# Minibinder design against a bacterial Rrf2 family transcriptional regulator

The target is an Rrf2 family transcriptional regulator from bacteria.

Target sequence: MFTKSCDYGILATFYIANNSNEKKYVGLKEIADATSIPPHFLSKVLSILVKNKILSSTKGLNGGFKLKRNATKINMLDIIKAIDGTDIFDNCLLGLKECSDENPCLIHDHYKIIKEDFINLLSKETLQVLIEHLKNRENKN

Starting binder sequence: GPLISEKEAEKKIERAILMFAAVLNNAIQKGDKKRQKFVAKVVREVVAEILRQAGIHGEEITVKSVKEMIELARTKSQKDLTLDFLLFLLQ

Predicted starting complex, target first:
Amino acid sequence: MFTKSCDYGILATFYIANNSNEKKYVGLKEIADATSIPPHFLSKVLSILVKNKILSSTKGLNGGFKLKRNATKINMLDIIKAIDGTDIFDNCLLGLKECSDENPCLIHDHYKIIKEDFINLLSKETLQVLIEHLKNRENKN
Amino acid sequence: GPLISEKEAEKKIERAILMFAAVLNNAIQKGDKKRQKFVAKVVREVVAEILRQAGIHGEEITVKSVKEMIELARTKSQKDLTLDFLLFLLQ
């Protein structure tokens, strides 16, 4: 399960991808209004995404956020790692601090197989695919 | 007393369900029945151990109940955009 920050980051990145372009940045207030994310929390998440080169930002009256890279070059794993780090992938699912490849717990080897499959799936799917999925889902509603 | 709280156990189970649902869905799309059974087995082991750490005993974790938990997570995805995206992408 990803954090609430990660959910907000994915939502904000999706909105920015759909509402920005080479010359247009999307402002914090517009994003907050569209996503219903508390502005203070949204500002923190957007700052993290800029630091991790997923978003670009600029200041001023026409400032805001846009994608740093093409949506075909951003995958789900990039966003998750930027916001939540790698703890959900590196740590023992049961929370055992000594659990590792060198000192595995009861389920470590089984869980590792599933975790590696999950990481691989996340690394193959792009933000562009997500954008298309949400647009199709909105049209069906 | 229990090693973890009930709330902490719920959070750990939710993390496991998200990951397992995505991997299970991919195995289904590929027709890999062996991988499907493996994923179901591991999720039962993980949930049972988390419940034990929370002091919740006597709950039977079956293939049916795991499948229901995964299906609930898929249904919830229309209310949780992150889960919906992950499940869609991993089809």
């Amino acid at each position: 399960m990803f954090t609430k920050s990660c959910d907000y980051g994915i939502l904000a990145t999706f909105y920015i991808a759909n509402n920005s372009n080479e010359k247009k940045y999307v402002g914090l207030k517009e994003i907050a209004d569209a996503t219903s994310i508390p502005p203070h929390f949204l500002s923190k998440v957007l700052s993290i995404l800029v630091k991790n080169k997923i978003l670009s930002s600029t200041k001023g009256l026409n400032g805001g956020f846009k994608l740093k890279r093409n949506a075909t070059k951003i995958n789900m794993l990039d966003i998750i790692k930027a916001i939540d780090g790698t703890d959900i992938f590196d740590n023992c699912l049961l929370g055992l601090k000594e659990c590792s490849d060198e000192n595995p717990c009861l389920i470590h080897d089984h869980y590792k197989i599933i975790k590696e499959d999950f990481i691989n799936l996340l690394s193959k799917e792009t933000l562009q695919v997500l954008i298309e999925h949400l647009k199709n889902r909105e049209n069906k509603n | 007393g229990p090693l973890i709280s009930e709330k902490e156990a719920e959070k750990k189970i939710e993390r496991a369900i998200l990951m397992f649902a995505a991997v299970l869905n991919n195995a289904i799309q590929k027709g890999d029945k062996k991988r499907q059974k493996f994923v179901a087995k591991v999720v039962r082991e993980v949930v049972a151990e988390i419940l034990r750490q929370a002091g919740i005993h006597g709950e039977e974790i079956t293939v049916k109940s795991v499948k229901e938990m995964i299906e609930l997570a898929r249904t919830k995805s229309q209310k949780d955009l992150t889960l919906d995206f992950l499940l869609f992408l991993l089809q």

All structures and effects described here come from computational prediction, and real binding may differ.

## Trial 1: E49N

E49N, in helix 2 of the binder, is predicted to disfavor binding to the target. The original glutamate has no stable partner on the target, yet with the shorter, uncharged asparagine the binder cannot be placed reliably. The contacts do not explain the loss, and the starting sequence remains the working design.

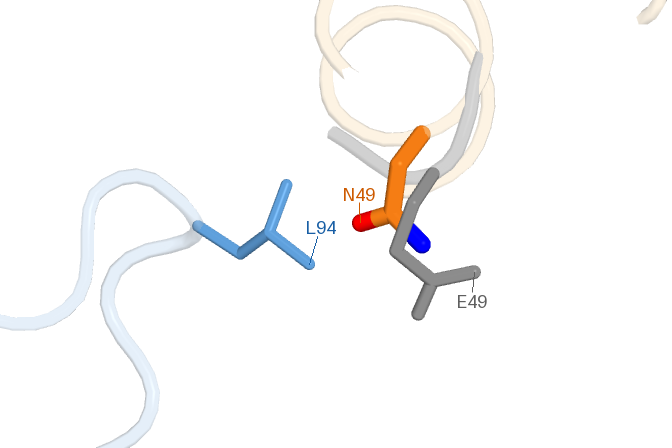
E49N near target L94, with the old side chain in gray, the new one in orange and target residues in blue. Here and below, any dashes link polar atoms that lie close in one sampled model; the discussion ignores those that don't recur across predictions.

## Trial 2: L18A, E45P, I50L

Next to the working design, the L18A/E45P/I50L variant is predicted to bind the target far worse. Before the change, binder L18 rests against target M1, E45 lies on target I107 and hydrogen-bonds to target H110, and I50 grazes target L94. The variant has no dependable binding mode. Proline cannot supply that hydrogen bond and may distort helix 2, but its effect is not tested separately. All three mutations are dropped.

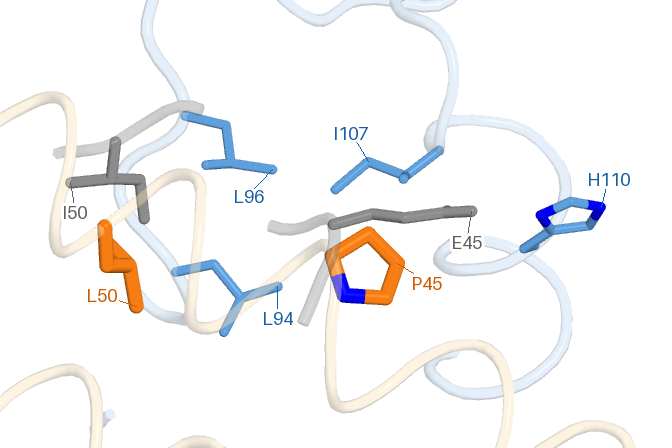
E45P and I50L with target L94, L96, I107 and H110.

## Trial 3: L86V

L86V leaves the predicted affinity of this binder about unchanged. The leucine in helix 4 sits against target F2 and L122, whereas the shorter valine only brushes target F2 and F118. Elsewhere, binder I50 settles onto target L94, which may offset the looser fit. The working design keeps L86.

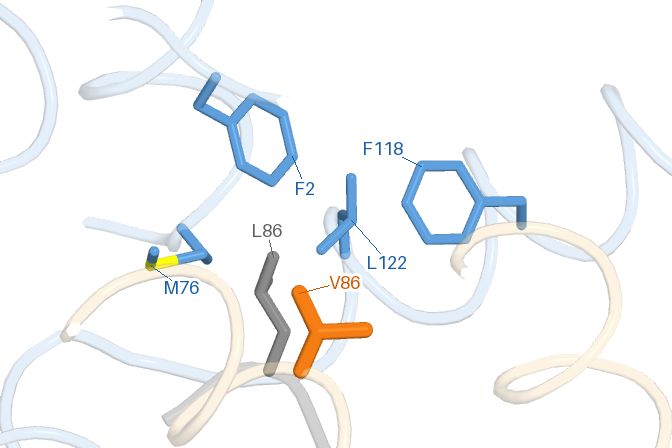
L86V with target F2, M76, F118 and L122.

## Trial 4: K12V

K12V, within the binding region of helix 1, is expected to disfavor binding. The lysine donates a hydrogen bond to the backbone of target L94, in a loop. Valine has no side-chain donor and leans on target L93 instead. Binder A16 and M19 gain contacts with target L93 and M1, respectively, while binder F38 loses target I114. The added nonpolar contact apparently does not make up for these losses, and K12 stays.

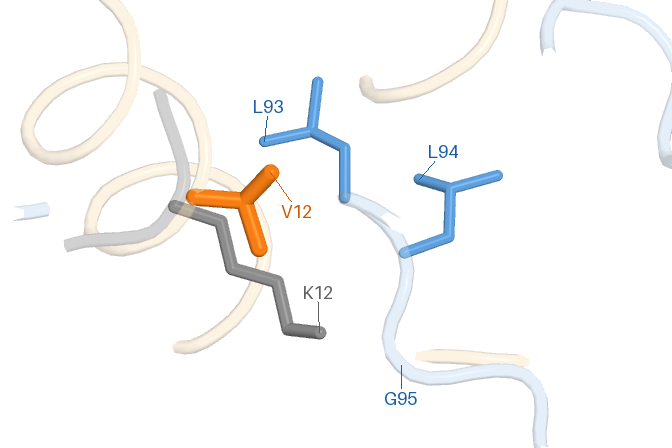
K12V with target L93, L94 and G95.

## Trial 5: Q53E

Compared with the working design, the Q53E variant binds the target worse in the prediction. The mutation adds a negative charge to helix 2, at a position with no lasting target contact, and the modelled complex becomes uncertain. No lost interaction accounts for this. The glutamine is retained.

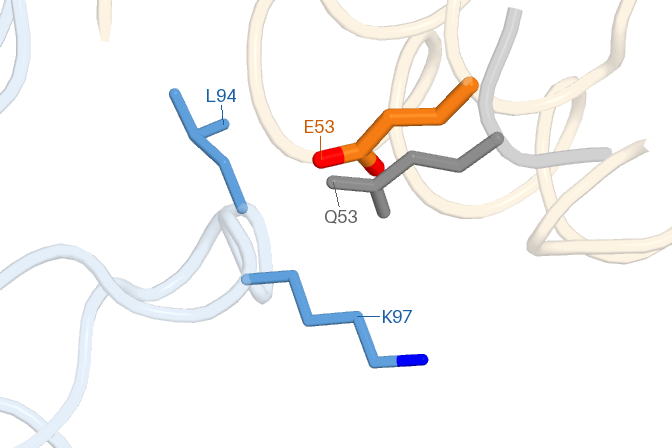
Q53E near target L94 and K97.

## Trial 6: F38H, F88L, L90G

Together, F38H, F88L and L90G keep the computed affinity roughly where it was. Binder F38 covers target H110, I113 and I114, while histidine only skims H110 and I114. Leucine at 88 preserves the contact with target H133, and glycine at 90 gives up target F118 and L121.

Neighbors rearrange: binder M19, F85 and L89 reach target M1, F14 and L122, respectively, although F85 loses target L130 and binder L86 loses target L122. These exchanges may balance out. The working design is unchanged.

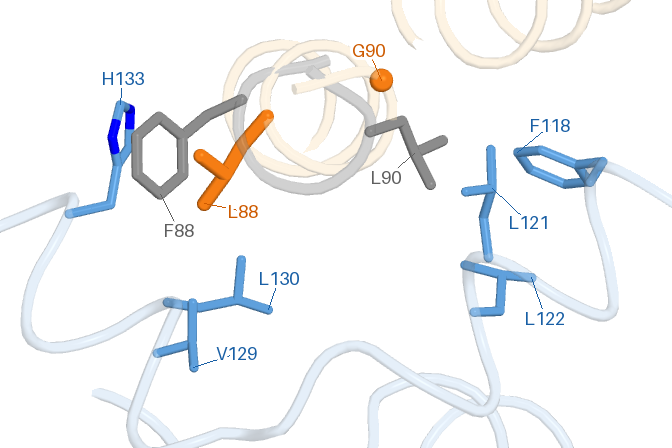
F88L and L90G with target F118, L121, L122, V129, L130 and H133.

## Trial 7: K12E, F38I, V46A

The combination of K12E, F38I and V46A, within the binding region, is predicted to strongly disfavor binding. The original residues provide the hydrogen bond to the target L94 backbone, the cover over target H110, I113 and I114, and a contact with target I107, respectively. No trustworthy complex emerges for the variant. Glutamate, like valine in trial 4, cannot donate that hydrogen bond, but the two smaller nonpolar side chains could also contribute. None is kept.

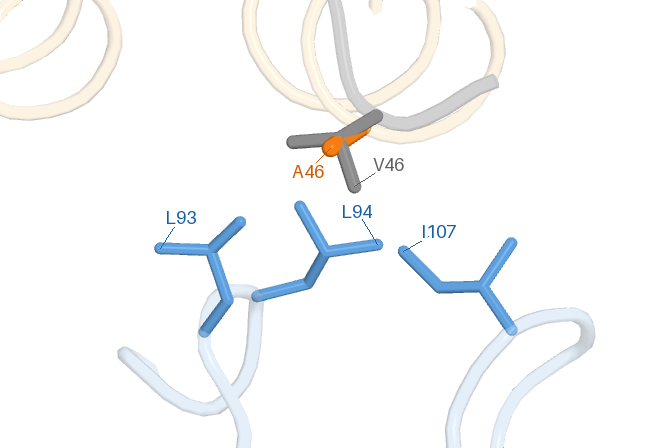
V46A with target L93, L94 and I107.

## Trial 8: V39T, V42T, K79R

Next to the working design, the V39T/V42T/K79R variant is predicted to bind better. Threonine has nearly the shape of valine, and both helix 2 positions keep their partners: target I114 for residue 39, and target H110 and I114 for residue 42. Neither lysine nor arginine at 79 holds a target contact here.

Binder L86 and L90 lose target L122 and L121, respectively, and binder K30 comes close to the like-charged target K124. These changes do not explain the gain, and no single mutation can be credited. All three enter the working design.

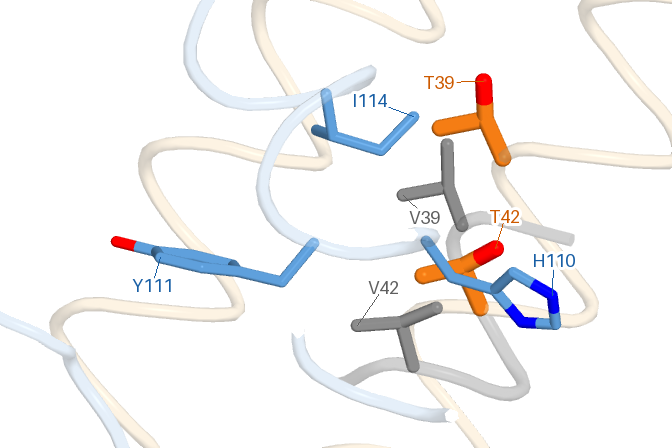
V42T and V39T with target H110, Y111 and I114.

## Trial 9: F20M, L81P, L83M

F20M, L81P and L83M together lower the predicted affinity. Binder F20 lies against target Y111 and I114, but methionine keeps only I114. Binder L81 and L83 have no persistent contacts at this stage. In the variant, P81 meets target L11 and M83 remains unengaged.

The binder shifts, pairing its R15 with target D7 and its F85 with target L122, while its A22 leaves target F118. Losing the aromatic contact or placing proline in helix 4 could each be costly. The set is discarded.

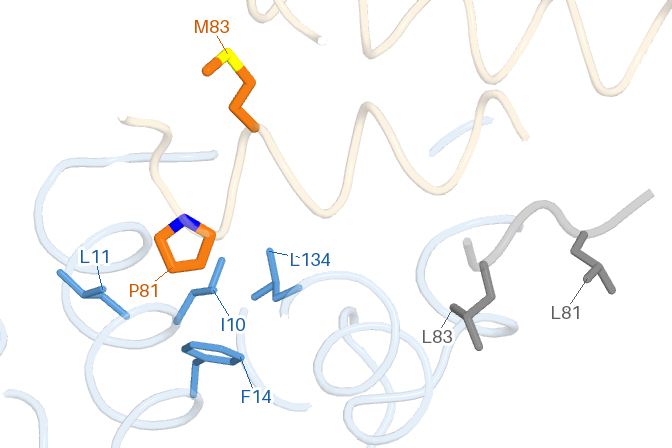
L81P and L83M with target I10, L11, F14 and L134, the old binder laid onto the new pose.

## Trial 10: R15Q, V23E, I50A

Within the binding region, R15Q, V23E and I50A are jointly expected to disfavor binding. Binder V23 nestles among target I114, D117 and F118. Glutamate there hydrogen-bonds to the F118 backbone but puts a negative charge beside D117, a plausible source of repulsion. Q15 loses the arginine's contact with target M1, and A50 loses a faint one with target L94.

The pose moves, bringing binder Q78 to target L121 and binder R79 to target E125 and V129, while binder L86 leaves target F118. The mutations' effects cannot be separated, and none is adopted.

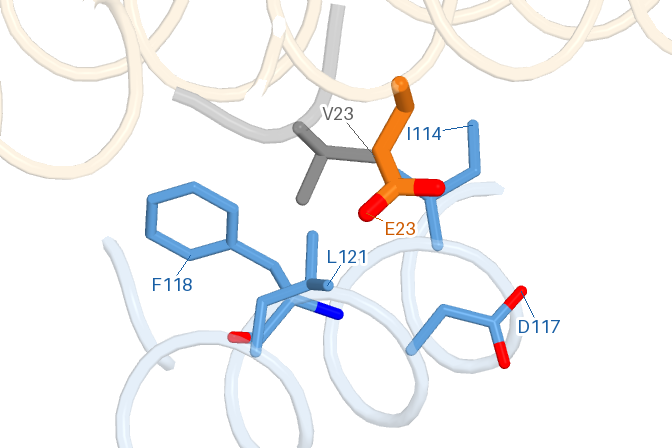
V23E with target I114, D117, F118 and L121.

## Trial 11: R35L, L83H

Against the working design, the R35L/L83H variant is modelled as binding worse. Binder R35 forms a salt bridge with target D117, whereas leucine makes only glancing contact with target I114 and D117. The binder repositions, and histidine at the previously unengaged position 83 reaches target H133. The missing salt bridge is a possible cause, though it is not isolated. Both mutations are set aside.

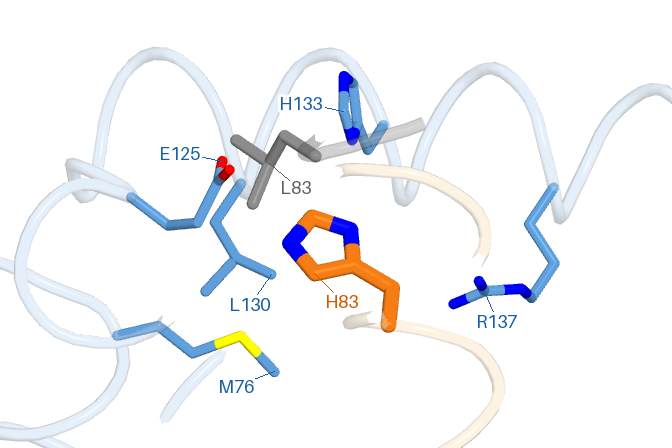
L83H with target M76, E125, L130, H133 and R137, the old binder laid onto the new pose.

## Trial 12: R35K, E49N, L83V

With R35K, E49N and L83V, the expected affinity falls. Lysine preserves the salt bridge to target D117, and position 83 has no regular partner as either leucine or valine. Binder E49 now rests on target I107, and asparagine trades this for a marginal contact with target L96. The result agrees with E49N alone in trial 1, although the other two mutations may contribute. The working design stays as it is.

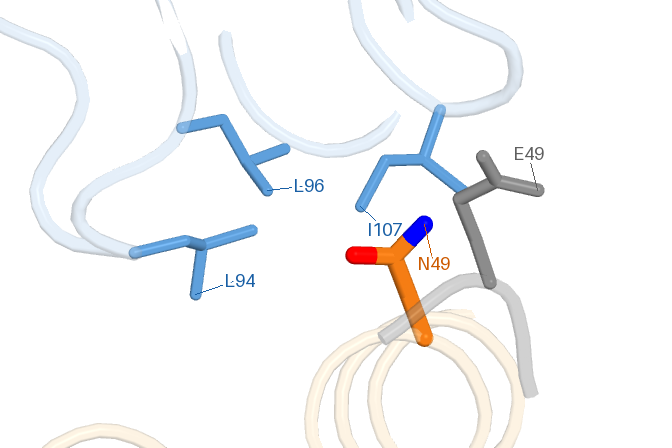
E49N with target L94, L96 and I107.

## Trial 13: L89M

L89M, in helix 4, is predicted to favor binding to the target. In the working design, L89 has no consistent target contact. The longer, more flexible methionine lies against target C6, D7 and I10, and the pose shifts.

Binder R15 gains a salt bridge to target D7, binder M19 meets target L94, and binder E45 meets target I107. Binder K30 moves away from the like-charged target K124, while binder L86 loses target F118. The benefit probably comes from this wider reseating as well as from the methionine's own contacts. L89M joins the working design.

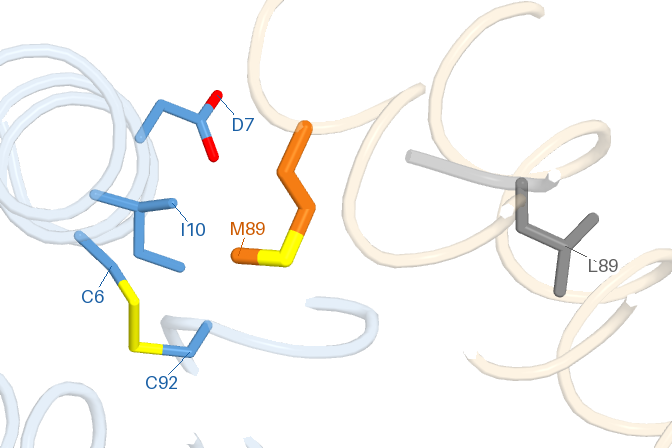
L89M with target C6, D7, I10 and C92, the old binder laid onto the new pose.

## Trial 14: Q78F, L83Q

Next to the working design, the Q78F/L83Q variant is predicted to bind far worse. Binder L83 now nests among target E125, V129, L130 and H133. Glutamine hydrogen-bonds to H133 and touches target L134, but abandons the rest of that site. Phenylalanine at 78 keeps target L121 and adds target E125.

Binder D80 and D84 lose their interactions with target H133, binder T82 leaves target F118, and binder K76 nears the like-charged target R137. Binder M89 does gain target F2. A polar side chain may suit the partly hydrophobic site at 83 poorly, but Q78F could share the blame. Neither is carried forward.

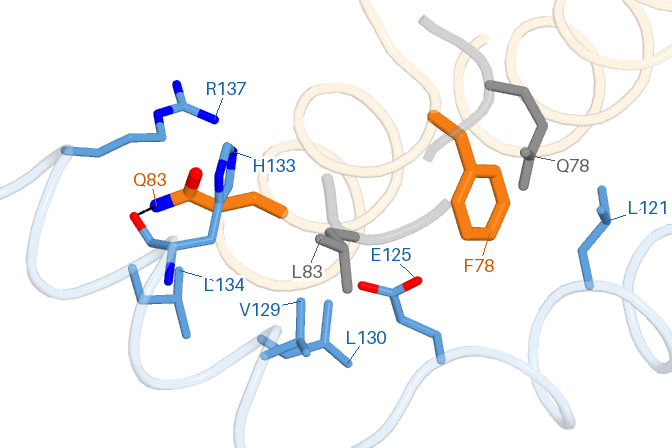
L83Q and Q78F with target L121, E125, V129, L130, H133, L134 and R137.

## Trial 15: K34E

K34E lowers the computed affinity of this binder. Neither side chain at this helix 2 position engages the target. Even so, the salt bridge from binder R15 to target D7 disappears, as do the contacts of binder Q78 and R79 with target L121 and E125. The charge reversal seems to act indirectly, by a route the contacts do not reveal. K34 stays.

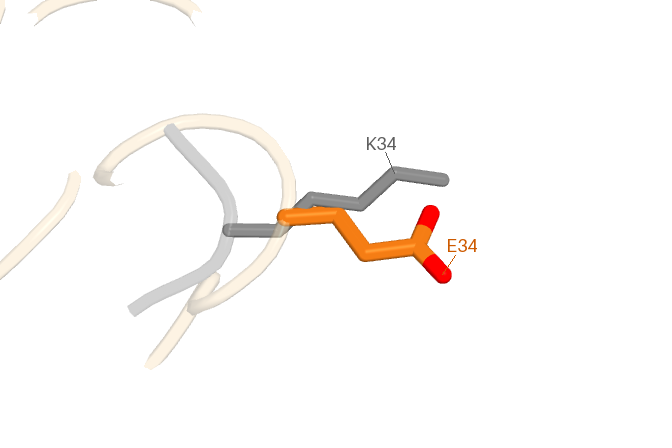
K34E with the old binder laid onto the new pose and no target residue close enough to draw.

## Trial 16: V43L, T62V, I70T

V43L, T62V and I70T together have a roughly neutral influence on predicted binding. Position 43 is in helix 2 and the others are in helix 3. None maintains a target contact before or after mutation, which fits the outcome. The set is not adopted.

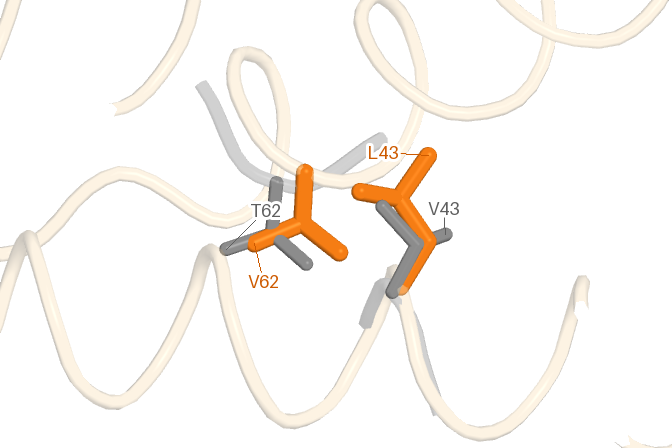
V43L and T62V, with no target residue close enough to draw.

## Trial 17: I70T, L90Y

Compared with the working design, the I70T/L90Y variant is expected to bind better. Position 70 again makes no target contact. Binder L90 now lies against target I10, L11 and F14, and tyrosine keeps L11 and F14 while exchanging I10 for target L134. Binder M89 also loses I10. A broad aromatic ring plausibly suits this hydrophobic patch, although L90Y is never tested alone. Both mutations enter the working design.

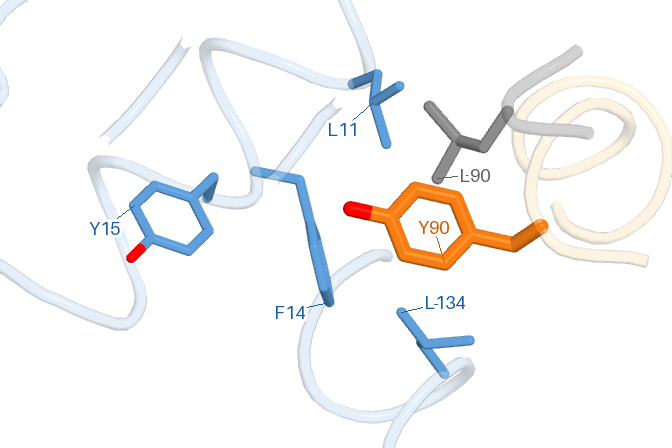
L90Y with target L11, F14, Y15 and L134, the old binder laid onto the new pose.

## Final design

The best design is that of trial 17, which carries V39T, V42T, I70T, K79R, L89M and L90Y. It is predicted to bind far better than the starting binder, with a confidently modelled interface.

Final binder sequence: GPLISEKEAEKKIERAILMFAAVLNNAIQKGDKKRQKFTAKTVREVVAEILRQAGIHGEEITVKSVKEMTELARTKSQRDLTLDFLLFMYQ

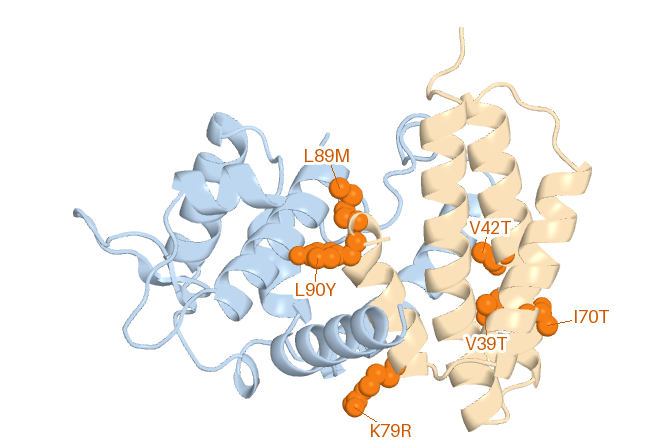
The whole final complex, with the target in pale blue, the binder in pale orange and side chains that differ from the start as orange spheres.

## What the target wants from a binder

The predictions favor nonpolar cover over target Y111, I114 and F118, supplied by binder M19, F20, V23 and F38, with threonine accommodated at 39 and 42. In helix 4, they favor methionine at 89, beside target D7. The best design also places leucines at 83, 86 and 87 around target L130, and an aromatic residue at 90 against target L11, F14 and L134.

Polar interactions frame these patches. Binder K12 hydrogen-bonds to the backbone of target L94 and G95, and binder E45 to target H110. Binder R15, R35, R79 and D84 pair with target D7, D117, E125 and R137, respectively.

The predictions disfavor K12V, K34E, E49N and Q53E individually, so even positions without a direct contact can matter. Combined mutations give more tentative warnings against proline in the contacting helices, an acid at 23 beside target D117, loss of the positive charge at 35, and a polar residue at 83.